Designing a minibinder against a Pseudomonadota HMA domain

The surface this binder covers, on an HMA domain-containing protein from Pseudomonadota, centers on a loop bearing an arginine and a cysteine, together with the start of the helix that follows. A leucine and a glutamate form one neighboring patch, and two acidic residues and a tyrosine form another.

The target sequence is: MEILELNVQGMRCGACVKHVTKALMSVPGVAHVDVDLENGRAKVRADLQAGSESLIAALASEDYPATVVSIDDAAAPPKAGGCDSGSGSNSGCCCR

The starting design, an 86-residue minibinder, is: SLMRKARVIELLARAYYYFEEYRRTRDKEVFRAFNRTADRLIAVMGVSDDDYVRAIRKLGPPPNKEAMMRNNLIVLRRFALRVLNQ

Predicted complex (target, then binder):
């Protein structure tokens, strides 16, 4: 099960969001779709054997050009115990 | 009916209010309130998603959120006038 984030063009209203949601949900293996109209993004939780190209094709057929922003494993926990490179350096993390 | 027409007028007025509020504040919560109001209005008017999307696309791609909201108001007003004239 992966989480894919897509950049989706052409969403201009809530009706567009419904079209995008329906198109993405029609792809085999899609479990959940969350669409962010404000930012032109869609998060898709899916088990995709054909890869992200099925999602892109489904959206393109409805005139919503899209690109993949990221693909993550939905089951993977965040890494723990390393030096924190993403939160900035503060009181004692010193891997520089 | 008169109750449906009154709801259409109220929701359209509310959408205009949130548009003007967004122009002043650029607050994303106001943008979201506008979109929720637009969705409710579309449902009350009985306009299909296909018809609405077709109408909004005829106005071309908006360059920013303000233009997107303005285009939605143009389309909402157009459909609302059809309902109010029945």
């Amino acid at each position: 099960m992966e989480i894919l984030e897509l950049n989706v063009q052409g969403m201009r209203c809530g009706a567009c969001v419904k079209h995008v949601t329906k198109a993405l949900m029609s792809v085999p293996g899609v479990a959940h779709v969350d669409v962010d109209l404000e930012n032109g993004r869609a998060k898709v939780r899916a088990d995709l054997q054909a890869g992200s190209e099925s999602l892109i094709a489904a959206l393109a057929s409805e005139d919503y050009p899209a690109t993949v922003v990221s693909i993550d494993d939905a089951a993977a926990p965040p890494k723990a115990g390393g030096c924190d490179s993403g939160s900035g350096s503060n009181s004692g993390c010193c891997c520089r | 009916s008169l109750m449906r027409k009154a709801r259409v007028i109220e929701l359209l007025a509310r959408a205009y209010y949130y548009f003007e509020e967004y122009r002043r504040t650029r607050d994303k919560e106001v943008f979201r309130a506008f979109n929720r109001t637009a969705d409710r209005l579309i449902a009350v008017m009985g306009v299909s998603d296909d018809d609405y999307v077709r109408a909004i696309r005829k106005l071309g791609p908006p360059p920013n959120k303000e233009a997107m909201m303005r285009n939605n108001l143009i389309v909402l007003r157009r459909f609302a006038l059809r309902v109010l004239n029945q």

At the outset, binder helix 3 lies against target C13, A15, C16, K18 and H19 and reaches E62 and D63. The binder loop after it meets target R12, helix 2 faces target E38, and helix 4 touches both. Every structure and binding effect described here comes from computation, and none is measured. Each step mutates the current lead, meaning the best design so far.

What happens when binder helix 3 receives V53I? Predicted affinity rises, and the variant becomes the current lead. Like valine, isoleucine rests against target A15, C16 and H19, and its extra carbon plausibly fills that space better. The gain comes even though binder D50 loses its hydrogen bond to target H19, binder Y52 leaves target A15, and binder D49 fits less closely against target K18.

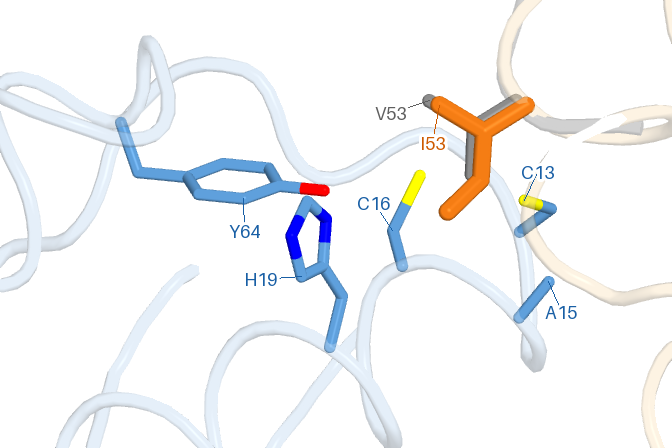
V53I near target C13, A15, C16, H19 and Y64, with the old side chain gray, the new one orange and target residues blue. Here and below, any dashes link polar atoms that lie close in one sampled model; the text follows the consensus of the predictions, so the two can differ.

How do F31H and N35W fare together in binder helix 2? The pair is predicted to be severely damaging and is dropped. In the lead, F31 touches target E38 and N35 touches target L37, but the variant cannot be placed reliably on the target. A more polar ring at 31 or a much bulkier residue at 35 could be responsible.

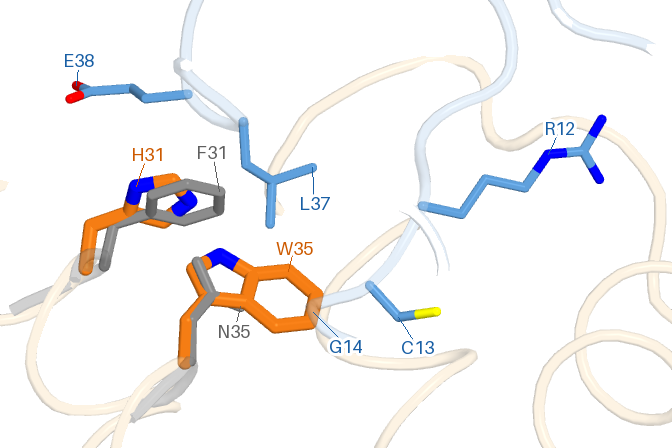
F31H and N35W overlaid on the earlier pose, near target R12, G14, L37 and E38.

What does N35D do on its own? Predicted binding is much weaker, so the lead stands. Binder residue 35 exchanges its contact with target L37 for a hydrogen bond to the backbone of target G14, while binder F31 now reaches L37. These contacts do not explain the drop, though partly burying a new negative charge may be costly.

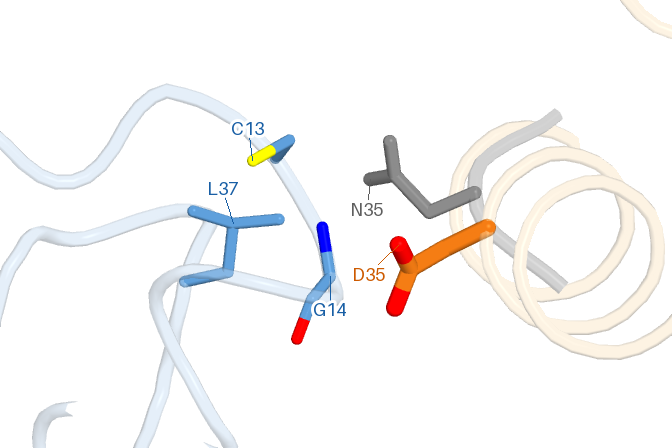
N35D beside target C13, G14 and L37.

What follows from P61Y, in the binder loop between helices 3 and 4? Predicted affinity falls steeply, and proline stays. P61 only grazes target R12, yet the tyrosine variant has no dependable binding geometry. Proline restricts the backbone, so its value may lie in shaping the loop that presents binder G60 and P62 to that arginine.

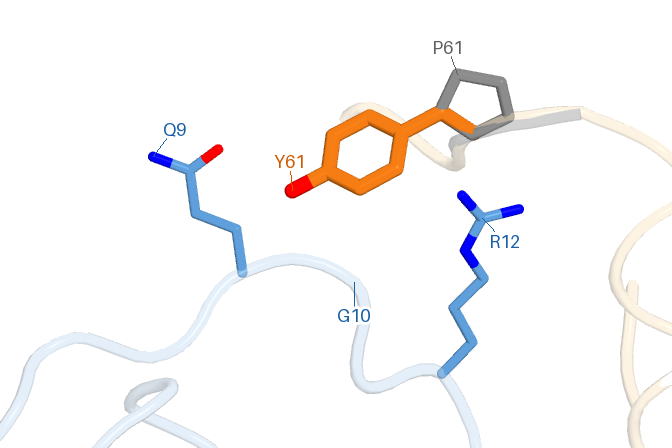
P61Y superimposed on the earlier pose, with target Q9, G10 and R12.

How does the binder respond to D39E in helix 2 with D49A in helix 3? It is predicted to bind far more weakly, and neither mutation is kept. In the lead, D39 brushes target G14 and A15, while D49 touches target A15 and forms a salt bridge with K18. The variant's placement is uncertain. Alanine cannot make that bridge and glutamate may crowd the target helix, but the effects cannot be separated.

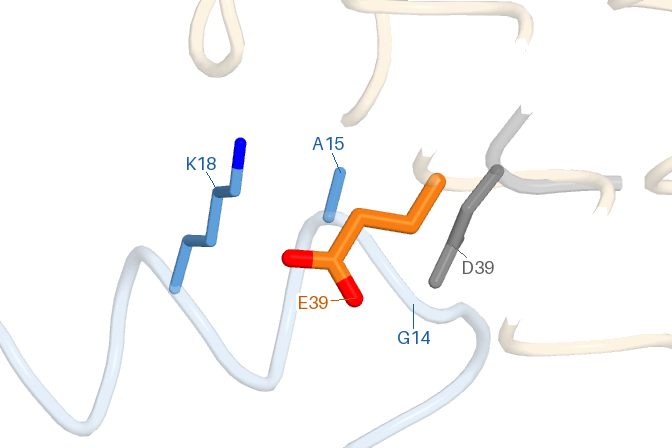
D39E alongside target G14, A15 and K18.

What is the effect of I56K in binder helix 3? It is predicted to be highly damaging and is discarded. I56 lies against target R12, and with lysine no convincing complex emerges. A likely reason is that a hydrocarbon side chain suits arginine's carbon stem, whereas a second positive charge repels its tip.

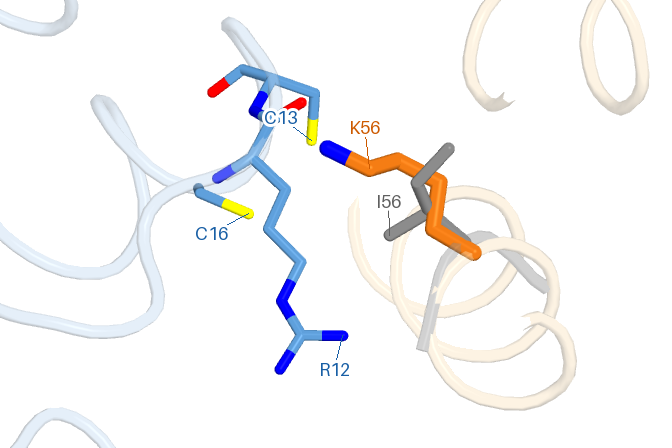
I56K laid over the earlier pose, near target R12, C13 and C16.

What if I56Y is combined with N72Y in binder helix 4? Predicted binding is again far weaker, leaving the lead unchanged. Both original residues engage target R12, with N72 hydrogen bonding to its backbone. The variant has no well-defined position on the target. Two large rings may overfill the space around the arginine, although either alone might be the cause.

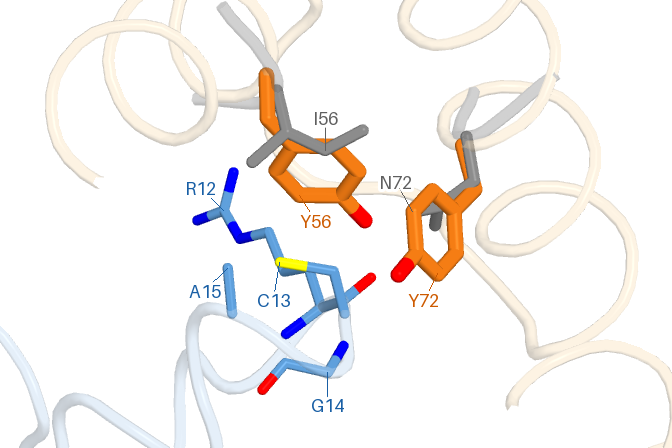
I56Y and N72Y overlaid on the earlier pose, with target R12, C13, G14 and A15.

What comes of K28S in binder helix 2 with D50R in helix 3? This step is predicted to be advantageous, and both mutations enter the current lead. Where K28 simply leans on target E38, the short serine makes a hydrogen bond to it. Position 50 has no persistent target contact before or after.

Elsewhere, binder F31 gains contact with target L37, binder D39 settles against target G14, and binder K65 forms a salt bridge with target E38. Binder N35 leaves L37, and binder R57 loses a hydrogen bond to target Y64. Helix 2 may be seated better, but this step alone cannot assign the gain to either mutation.

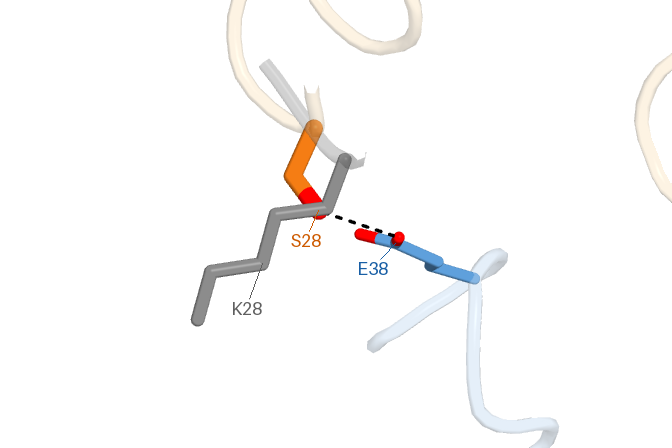
K28S next to target E38.

How do I53N and I56D affect binder helix 3? Predicted affinity falls sharply, so both isoleucines remain. In the lead, I53 covers target A15, C16 and H19, and I56 meets target R12. The variant yields no trustworthy arrangement. Aspartate could in principle pair with arginine, but the combined loss of nonpolar surface probably outweighs any such attraction.

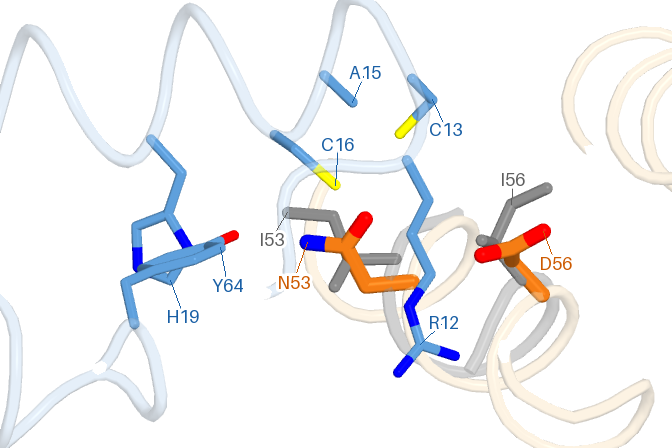
I53N and I56D superimposed on the earlier pose, near target R12, A15, C16 and H19.

What does F31L change in binder helix 2? The variant is predicted to bind more weakly and is set aside. Phenylalanine spans target L37 and E38, while leucine reaches only E38, and binder M68 also loses touch with L37. Being nonpolar seems insufficient here without the ring's breadth.

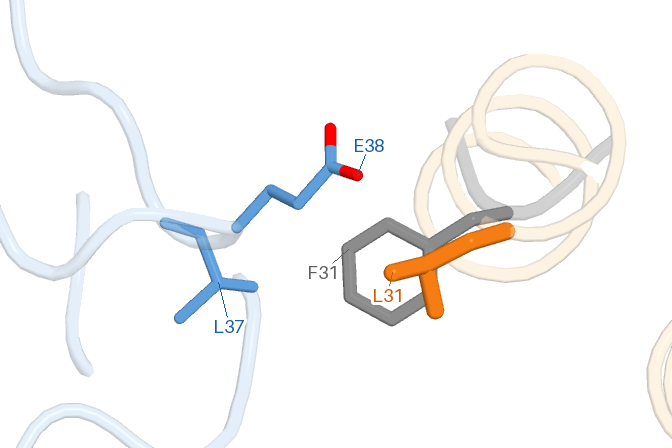
F31L facing target L37 and E38.

What is the result of K65L in binder helix 4? The design is predicted to bind more tightly and becomes the current lead. Leucine keeps the contact with target E38 but gives up the salt bridge, so the contacts alone do not account for the gain. Perhaps an exposed ion pair contributes little, and the less flexible leucine fits well against the glutamate's carbon atoms.

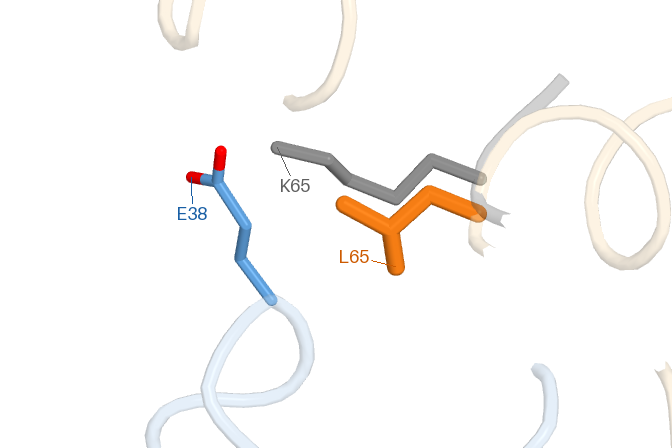
K65L beside target E38.

How does D39T fare in binder helix 2? Predicted binding is weaker, and aspartate is retained. D39 sits against target G14, which threonine only skims. Glycine has no side chain to offer, so the shorter, branched threonine may struggle to approach the backbone there.

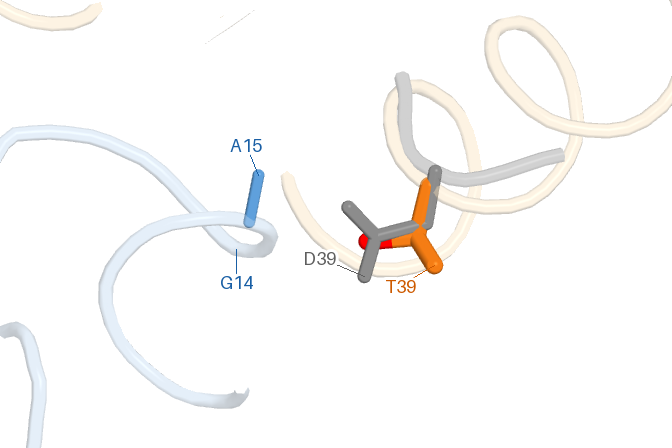
D39T near target G14 and A15.

What happens with F31S in the same binder helix? The mutation is predicted to be very damaging and is not adopted. Serine hydrogen bonds to target E38, but the ring's cover over target L37 and E38 disappears, as does the hydrogen bond from binder S28 to E38. Together with the milder loss for leucine, this suggests that position 31 depends on a broad nonpolar surface.

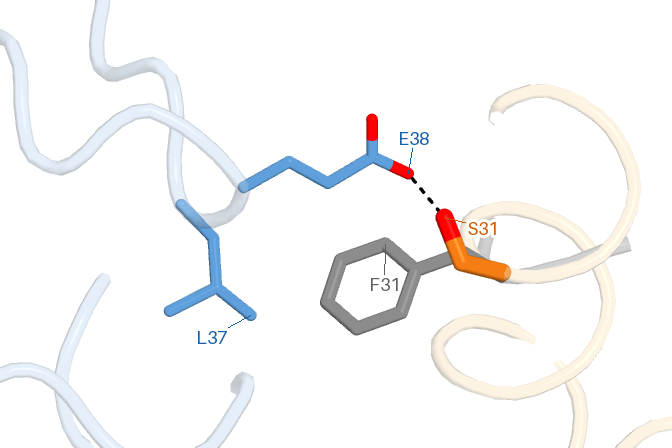
F31S with target L37 and E38.

What does P61D do in the binder loop? Predicted affinity falls, and the lead keeps proline. Aspartate turns a glancing contact with target R12 into a salt bridge, but the backbone of binder G60 loses its hydrogen bond to that arginine. As with tyrosine, a change in loop shape may be the cost, here perhaps partly offset by the charge pair.

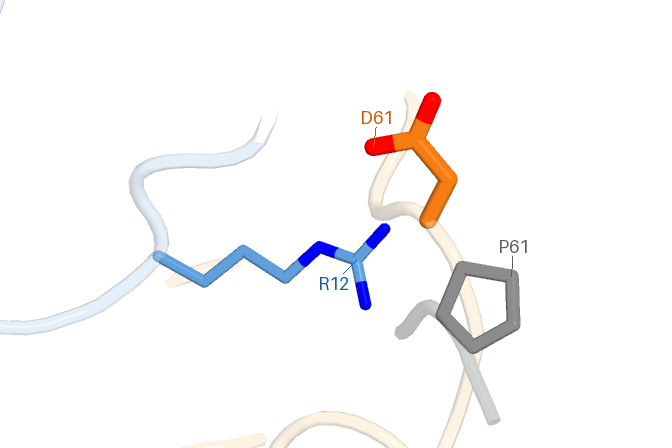
P61D next to target R12.

And what about P62W, one residue along that loop? The variant is predicted to bind much more weakly and is rejected. P62 nestles against target R12, whereas tryptophan finds no lasting contact with the target. The compact proline ring apparently provides a fit that the larger side chain cannot.

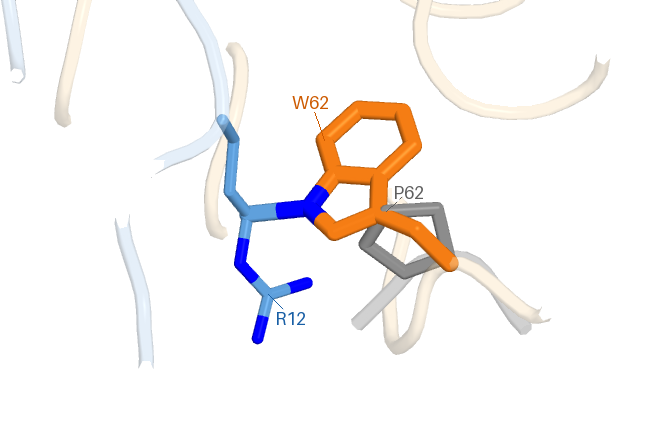
P62W shown with target R12.

How do V44E in binder helix 2 and M68I in helix 4 work out? Together they are predicted to be damaging, so neither carries forward. Position 44 makes no regular target contact in either form. M68 touches target R12 and L37, while the shorter isoleucine keeps only R12. That lost reach may matter, though an effect of V44E on the binder itself cannot be excluded.

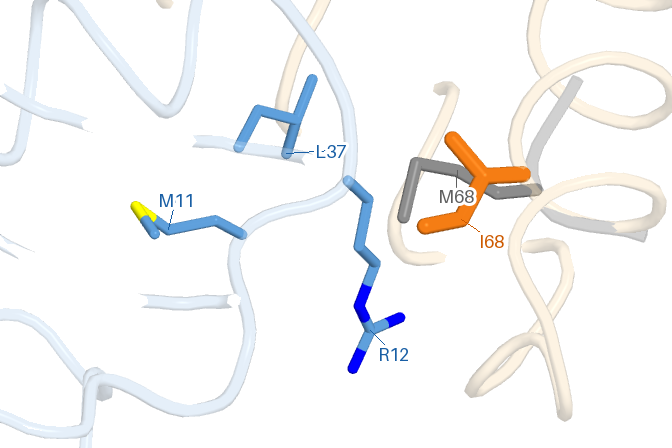
M68I among target M11, R12 and L37.

What if binder helix 2 takes both S28L and R32L? Predicted binding is far weaker, and the lead is unchanged. S28 hydrogen bonds to target E38, which R32 only lightly contacts, and the double mutant has no reliable docking position. Leucine supplies neither a hydrogen bond nor a positive charge near that glutamate, and either loss could contribute.

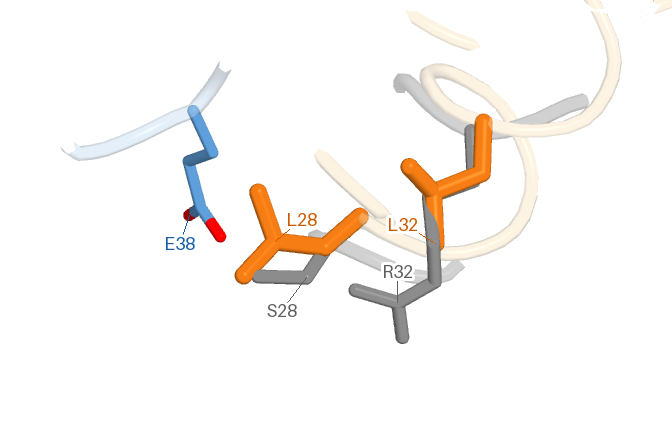
S28L and R32L near target E38.

What follows from S28K, which restores the binder's original lysine? Predicted affinity falls a long way, so serine stays. The hydrogen bond to target E38 gives way to simple side-chain contact. Because binder R50 remains, this step isolates position 28 and supports a contribution from serine itself, while the value of D50R is still unknown.

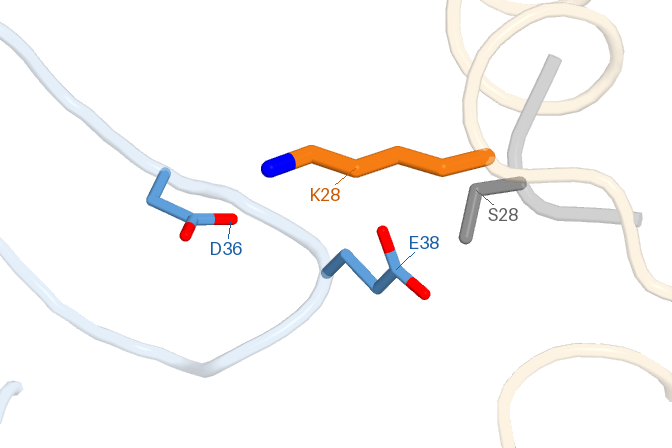
S28K beside target D36 and E38.

How does F31M in binder helix 2 combine with I53T in helix 3? The pair is predicted to be strongly damaging and is left out. In the lead, F31 covers target L37 and E38, and I53 covers target A15, C16 and H19. The variant's binding geometry is unresolved. Removing the ring and putting a smaller, polar residue at 53 may erode both patches, in unknown proportions.

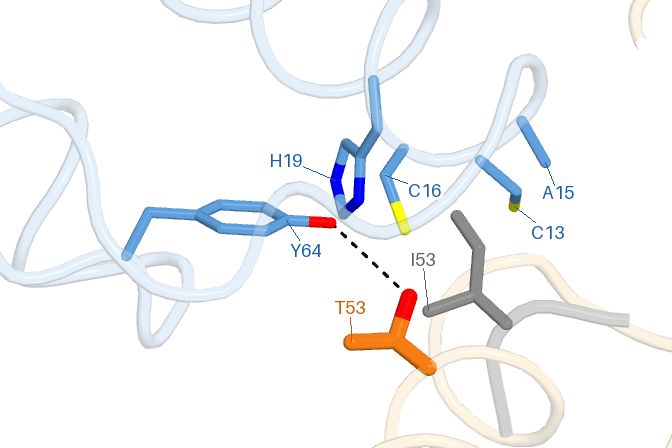
I53T near target C13, A15, C16, H19 and Y64.

The best design overall carries K28S, D50R, V53I and K65L. It is predicted to bind far more tightly than the starting design, and its interface is modelled with confidence.

Its sequence is: SLMRKARVIELLARAYYYFEEYRRTRDSEVFRAFNRTADRLIAVMGVSDRDYIRAIRKLGPPPNLEAMMRNNLIVLRRFALRVLNQ

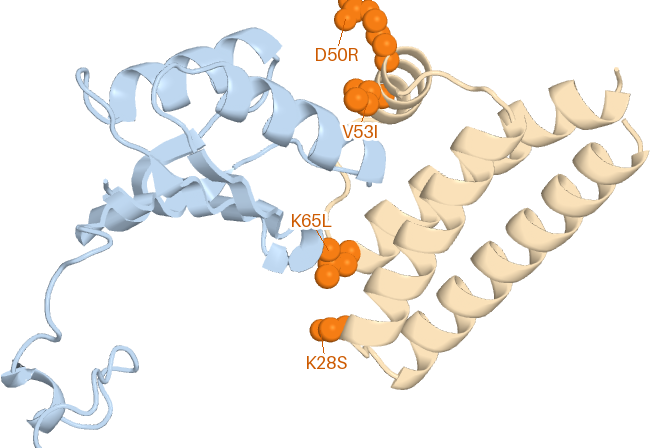
The final complex, with the target pale blue, the binder pale orange and side chains that differ from the start as orange spheres.

Against this target, the predictions favor closely fitted nonpolar side chains: isoleucine at binder position 53 over target A15, C16 and H19, phenylalanine at 31 across target L37 and E38, and leucine at 65 beside E38. Around target R12, they favor keeping binder I56 and the loop of G60, P61 and P62. Binder M68 and N72 complete that enclosure, though the evidence for each comes only from paired mutations.

Among polar residues, the predictions favor a small hydrogen-bonding serine at binder position 28 for target E38, aspartate at 39 against target G14, and neutral asparagine at 35. The modelled interface also retains salt bridges from binder D49 and R57 to target K18 and D63 respectively, with binder Y52 against target C13. The predictions argue against adding bulk or charge around target R12, replacing the loop prolines, or making the binder's nonpolar contact residues smaller or more polar, even when the change offers a new hydrogen bond or salt bridge.